Student: The target is 2,3-diphosphoglycerate-dependent phosphoglycerate mutase from Thermotogota.

Target sequence: MKRTTIFLTRHASTLWNEEARFQGSLNSPLSLKGRDQARQLGLVIRELSPEVLCTSTQLRSQETGAIALEAAGLSLSIDRYPELNEISLGYWEGKTAAWVKERDAEVFKEYVQNPQTFKHPNGEGFQDVLSRALAGMEKILEIHSGKRVWVITHGFVLIALLIYLRNIPAEHYALKMRLPGNAEVLHTTWLR

Starting minibinder: MTLEEFAKKSKYYEGLKGLIEFKELPNGYFYVAFNGDYLSDLSEPIEELIEKMEEVIEKYEEAR

Predicted starting complex, target first:
């Protein structure tokens, strides 16, 4: 069997992460904390001997990768995948969780407690994100078969992938899933 | 029989139950990961555990 190793990473903390604002298809810069996380991530990832970096097209994932590579003294080719972009959240984008909770309490509850059935009335739903994220992962596996691949993506993308890959039923989400932390690295192996 | 059903019969899987995540995918890939919340409970390097999982999958492939 041919082994492809994929290090799945959530981008480092941004200003809007620290303000509890939804970002979705919008962007905010990495915070000072996020820049420190990206530097430490570079040191961790260097020990994992990645051969290529794959990011979403969103600036926060690219900025995380750029800071980490500089800190690690690594030069990697960088591929960008719109399939790995964060969930689009329509009119929630730029709003705080508090604002959204007050306006859209039922939809917000579903987003937090039952992402598998979530669909934003003005944006994407779980199945939209999962379908494109799986397509992006398939492209990476085809292009970088047999390599050690570093992937930087987003919180909801990782939740969707892990729910699918771990066969997590909706009623068990709260018991079995946690959101990966900013700059957290997940080791995955893909065999063919 | 599924990979999960096959792997549950292995003494390997029994010793690693709850520490390993795996799935057969429609595109012909097998996904394997170790649950990070329990990595400190591992008595072996991750690379050795991956090699053992490769053996389980190879035997599964031969049996079907």
């Amino acid at each position: 069997m041919k082994r492809t190793t994929i290090f799945l990473t959530r981008h480092a903390s941004t200003l809007w992460n620290e303000e509890a604002r939804f970002q979705g298809s919008l962007n905010s810069p990495l915070s000072l904390k996020g820049r420190d996380q990206a530097r430490q991530l570079g040191l961790v990832i260097r020990e994992l001997s990645p051969e290529v970096l794959c990011t979403s097209t969103q600036l926060r994932s690219q900025e995380t990768g750029a800071i980490a590579l500089e800190a690690a003294g690594l030069s990697l080719s960088i591929d960008r995948y719109p399939e790995l972009n964060e969930i689009s959240l329509g009119y929630w984008e730029g709003k705080t969780a508090a604002w959204v909770k007050e306006r859209d309490a039922e939809v917000f509850k579903e987003y937090v407690q039952n992402p598998q059935t979530f669909k934003h009335p003005n944006g994407e739903g779980f199945q939209d994100v999962l379908s494109r994220a799986l397509a992006g992962m398939e492209k990476i596996l085809e292009i970088h078969s047999g390599k050690r691949v570093w992937v930087i993506t987003h919180g909801f993308v990782l939740i969707a992938l892990l729910i699918y890959l771990r066969n997590i039923p909706a009623e068990h989400y709260a018991l079995k899933m946690r959101l990966p932390g900013n700059a957290e690295v997940l080791h995955t192996t893909w065999l063919r | 029989m599924t990979l999960e059903e096959f792997a549950k019969k292995s003494k390997y899987y029994e010793g690693l139950k709850g520490l390993i995540e795996f799935k057969e995918l429609p595109n012909g890939y097998f996904y394997v990961a170790f649950n990070g919340d329990y990595l400190s409970d591992l008595s072996e390097p991750i690379e050795e555990l991956i090699e053992k999982m490769e053996e389980v999958i190879e035997k599964y492939e031969e049996a079907r």

Tutor: All structures and outcomes here are predicted rather than measured, so real binding may differ.

Student: What does D41G, in the binder's second helix, do?

Tutor: It ranks far lower. D41 has no steady target contact, yet the variant cannot be placed confidently. Contacts don't explain this, though flexible glycine may destabilize the helix.

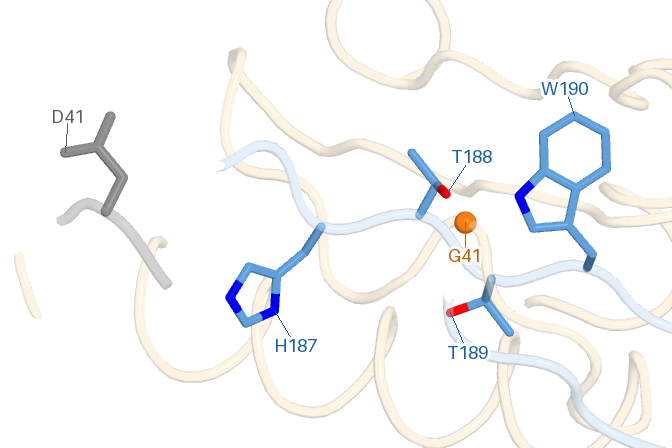
D41G overlaid on the parent pose near target H187 to W190, with the old side chain gray, the new orange and target residues blue. Each close-up shows one of several predicted models, with close polar atoms joined by dashes; the text counts only contacts that most of the models share.

Student: What about K8R in the first helix, with E21A and K23R in the first strand?

Tutor: This round ranks far lower, with no reliable pose. In the parent sequence, K8 has no steady contact, but E21 forms a salt bridge with target R166. K23 lies against target Y164 and L165, hydrogen bonding to N167 and the Y164 backbone. Alanine cannot keep the bridge, and arginine may fit differently.

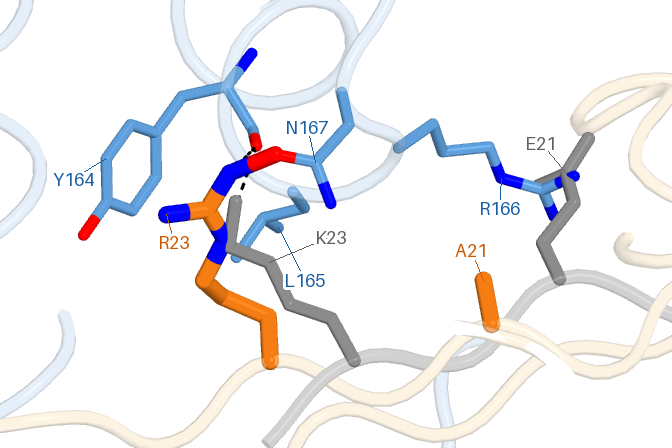
K23R and E21A beside target Y164, L165, R166 and N167.

Student: And E58K, in the second helix?

Tutor: It ranks lower. Glutamate rests against target M1, whereas lysine only grazes it, and binder A33 loses contact with target T188. The charge reversal may shift how this helix sits.

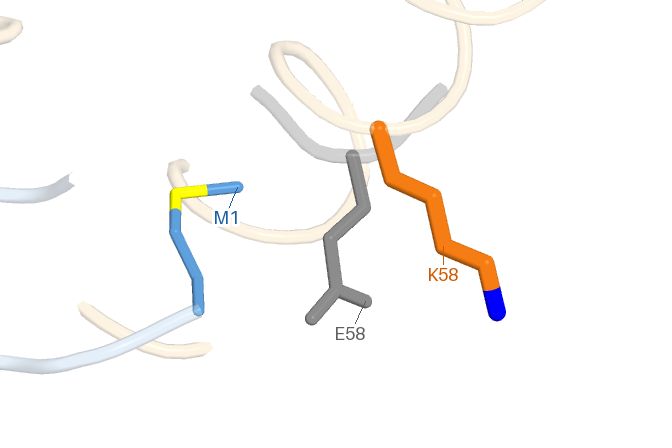
E58K beside target M1.

Student: How do P26G in a loop, F30Y in the second strand and E54K in the second helix fare?

Tutor: Together they rank far lower, leaving the placement uncertain. P26 only brushes target Y164, while F30 touches target L191 and pairs with its backbone. E54 contacts target M1 and L191 and forms a salt bridge with R3. Lysine could repel that arginine, though no swap is isolated.

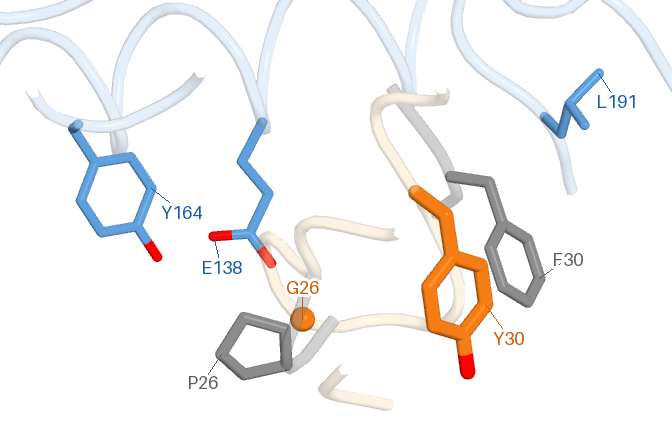
F30Y and P26G with target E138, Y164 and L191.

Student: Suppose L25I, in the first strand, comes with E54R?

Tutor: The pair ranks far lower and has no dependable pose. L25 nestles against target Y164, L165 and W190, a hydrophobic patch that isoleucine's different branching may fit poorly. E54R also puts positive charge near target R3, so either could be responsible.

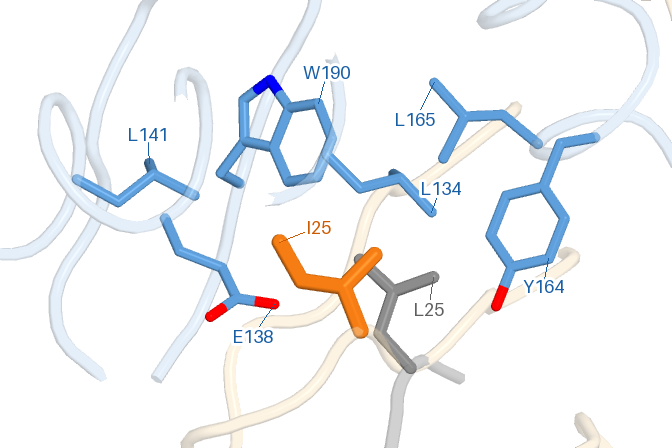
L25I with target L141, Y164, L165 and W190.

Student: What happens with F30W alone?

Tutor: The design ranks lower. Tryptophan keeps the backbone pairing and contact with target L191, and binder E58 gains a hydrogen bond to target M1. However, binder E21 and A33 lose their packing against target R166 and T188, respectively, perhaps because the larger ring displaces the strands.

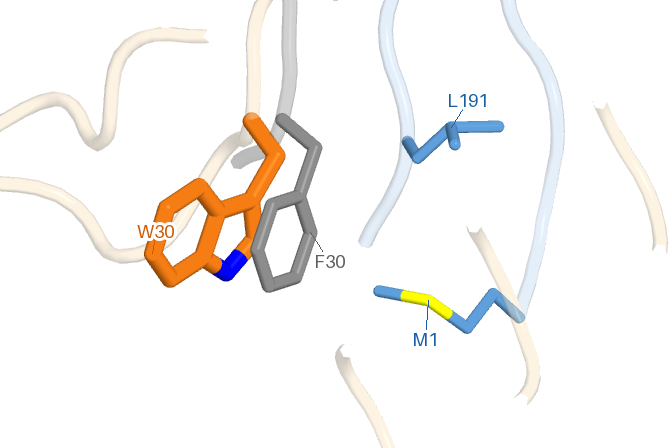
F30W beside target M1 and L191.

Student: And E4T in the first helix, with N27S in the loop between the strands?

Tutor: That ranks lower than the parent sequence. Position 4 has no steady contact either way. N27 skims target E138 and R192, while serine hydrogen bonds to E138. Meanwhile, binder L25 trades target Y164 and L165 for E138, and losing that hydrophobic contact may outweigh the new bond.

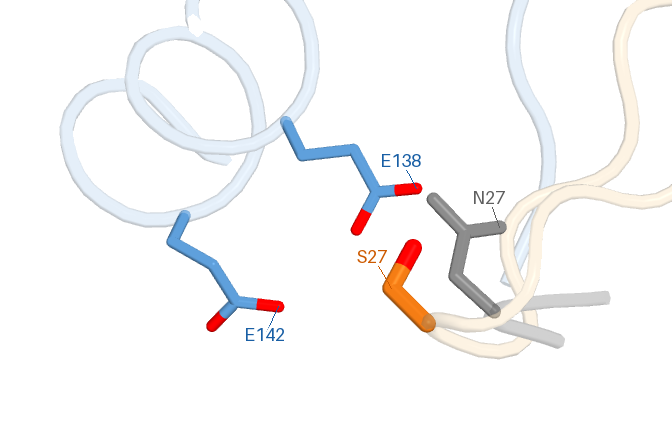
N27S near target E138 and E142.

Student: What comes of I57H and E58K, in the second helix?

Tutor: They rank far lower, without a trustworthy placement. Both original residues lean on target M1. Since E58K alone costs less, replacing isoleucine with a more polar ring beside methionine probably adds harm.

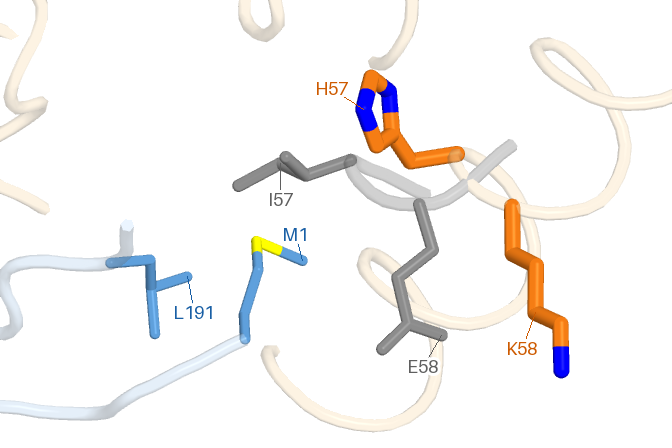
I57H and E58K overlaid on the parent pose near target M1 and L191.

Student: How about K23E with F30Y?

Tutor: This variant ranks far lower, and its pose is unresolved. Glutamate cannot donate lysine's hydrogen bond to the backbone of target Y164. That is a plausible cause, but tyrosine's added hydroxyl near target L191 may contribute.

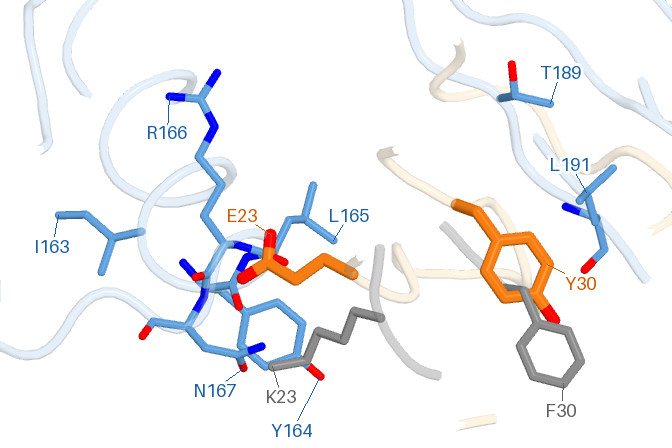
K23E and F30Y overlaid on the parent pose near target Y164, N167 and L191.

Student: What if F30Y comes with G28S, in the same strand, and E58D?

Tutor: The combination ranks far lower. Positions 28 and 30 keep their contacts around target L191, but the shorter D58 hardly reaches target M1. Binder Y29 leaves target W190 and hydrogen bonds to E142 and R192. Those polar bonds may be poor compensation for aromatic packing.

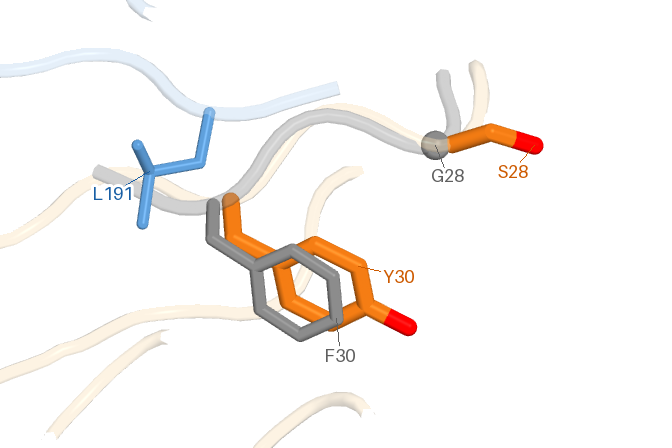
F30Y and G28S beside target L191.

Student: What does Y29N do in the second strand?

Tutor: It ranks far lower, with no convincing pose. Tyrosine lies against target L141, W190 and R192. Small, polar asparagine probably suits that largely hydrophobic surface poorly.

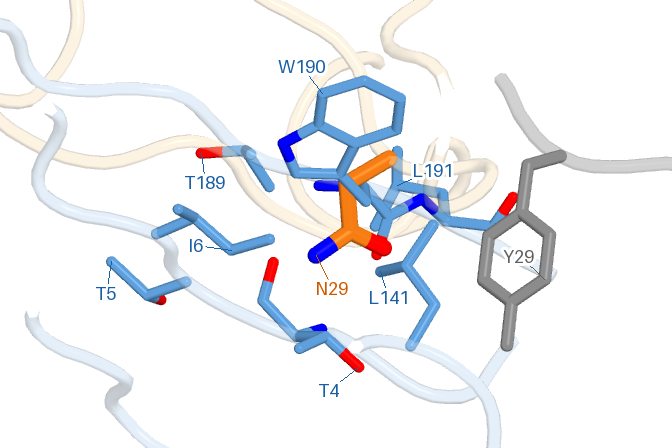
Y29N overlaid on the parent pose near target L141 and W190.

Student: And K23W, N27S and G28D together?

Tutor: They rank far lower and cannot be positioned reliably, so the parent sequence is still the starting one. Tryptophan removes the amine that bonds to target Y164 and N167. Aspartate adds bulk and charge where glycine just brushes target L191 and R192. The individual effects can't be separated.

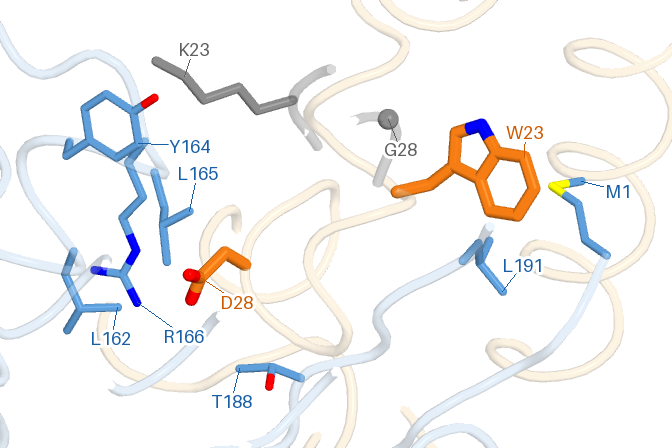
K23W and G28D overlaid on the parent pose near target Y164, L165 and L191.

Student: What about L39N in a loop, with E47D and I50L in the second helix?

Tutor: This round ranks higher and becomes the parent sequence. Position 39 still has no steady contact, while D47 now grazes target R3. L50 keeps isoleucine's contact with R3 but loses target T189, and binder Y38 settles against target H187. That added contact may help, though no single swap can take the credit.

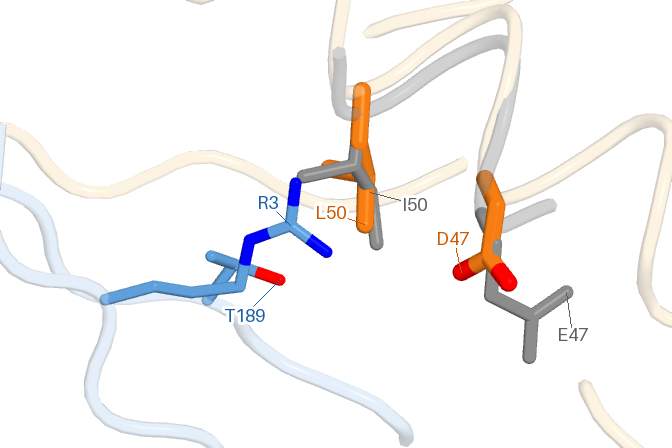
I50L and E47D with target R3 and T189.

Student: How does Y29K fare on that parent sequence?

Tutor: It ranks far lower. Lysine still touches target L141 and R192, but loses W190 and trades a hydrogen bond to the L141 backbone for one to the R192 backbone. Binder E61 gains a salt bridge with R192, while binder F30 loses target M1. Again, polar gains seem not to replace hydrophobic contact.

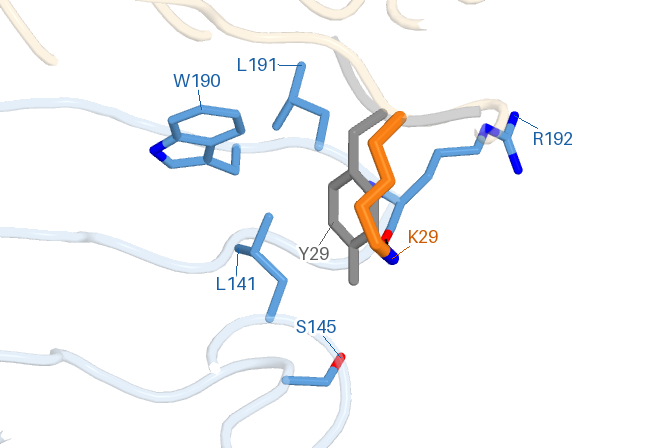
Y29K among target L141, W190 and R192.

Student: And I46V, in the second helix?

Tutor: It ranks higher and is carried forward. Neither residue has a steady target contact, and binder Y38 loses its contact with target H187, so the contacts don't explain the gain.

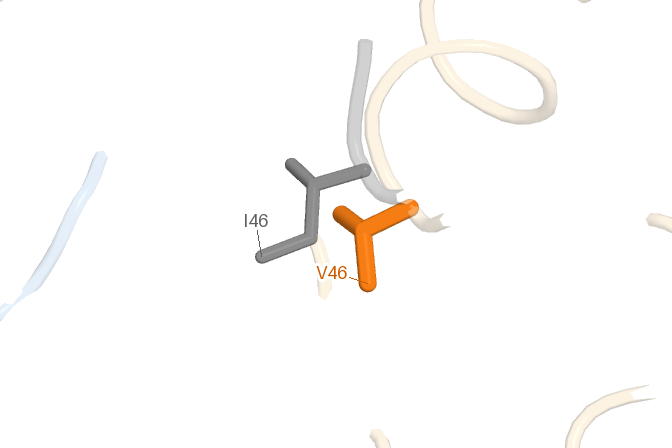
I46V, with no target residue close enough to draw.

Student: How about L25P in the first strand, with E51I in the second helix?

Tutor: This round ranks far lower, with no settled pose, so neither swap is kept. In the parent sequence, L25 rests against target Y164 and W190, while E51 only skims target R3. Proline may distort the strand and lose that hydrophobic packing, though its effect can't be separated from that of E51I.

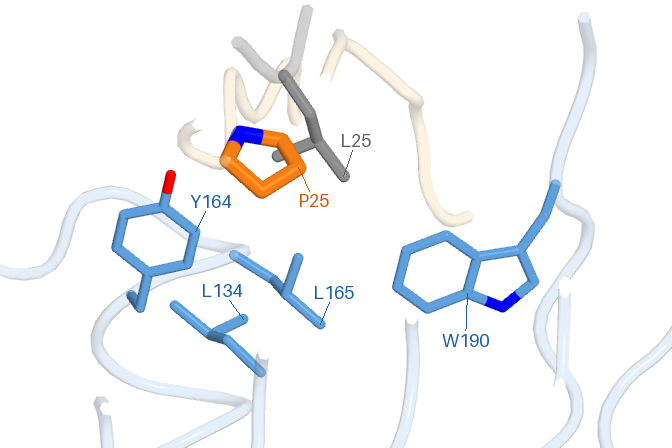
L25P overlaid on the parent pose near target L134, Y164, L165 and W190.

Student: What do Y29V and Y31V do in the second strand?

Tutor: The pair ranks higher and is kept. V29 retains tyrosine's contacts with target L141, W190 and R192. V31 keeps target L165 and W190 but gives up T188. Binder F34 gains backbone pairing with target H187, although binder D37 approaches the like-charged target E184 and binder E58 leaves target M1. Valine is hydrophobic and favors strands, so it may preserve the packing while letting the pairing extend.

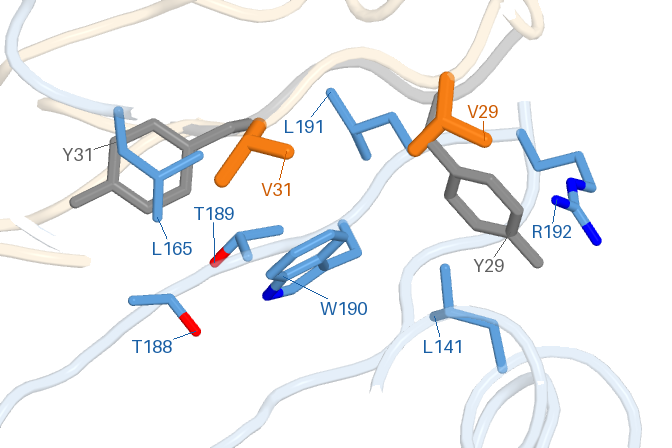
Y29V and Y31V with target L141, L165, T188, W190 and R192.

Student: Which design comes out best overall?

Tutor: The one carrying Y29V, Y31V, L39N, I46V, E47D and I50L. It ranks far higher than the start, and its predicted interface is confident.

Final sequence: MTLEEFAKKSKYYEGLKGLIEFKELPNGVFVVAFNGDYNSDLSEPVDELLEKMEEVIEKYEEAR

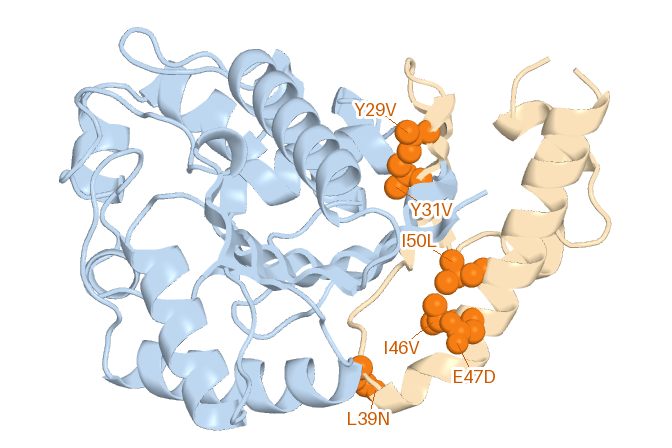
The final complex, with the target pale blue, the binder pale orange and side chains changed from the start as orange spheres.

Student: So what does this target want from a binder?

Tutor: The predictions favor a strand that pairs with the target's own. Binder F30, V32 and F34 bond backbone to backbone with target L191, T189 and H187. Binder Y38 continues the pairing at target V185 and rests against F7, L48 and H187.

They also favor hydrophobic side chains around target L141, Y164, L165 and W190, supplied by leucine at binder position 25 and valines at 29 and 31. Around these, the best design keeps K23 for hydrogen bonds to target Y164 and N167, acidic E54 opposite target R3, and nonpolar I57 against target M1.

Single swaps argue against asparagine or lysine at binder position 29, tryptophan at 30, glycine at 41 and lysine at 58. Replacing K23 or L25, putting tyrosine at 30 or making 54 positive also looks unfavorable, though that evidence comes only from combined swaps.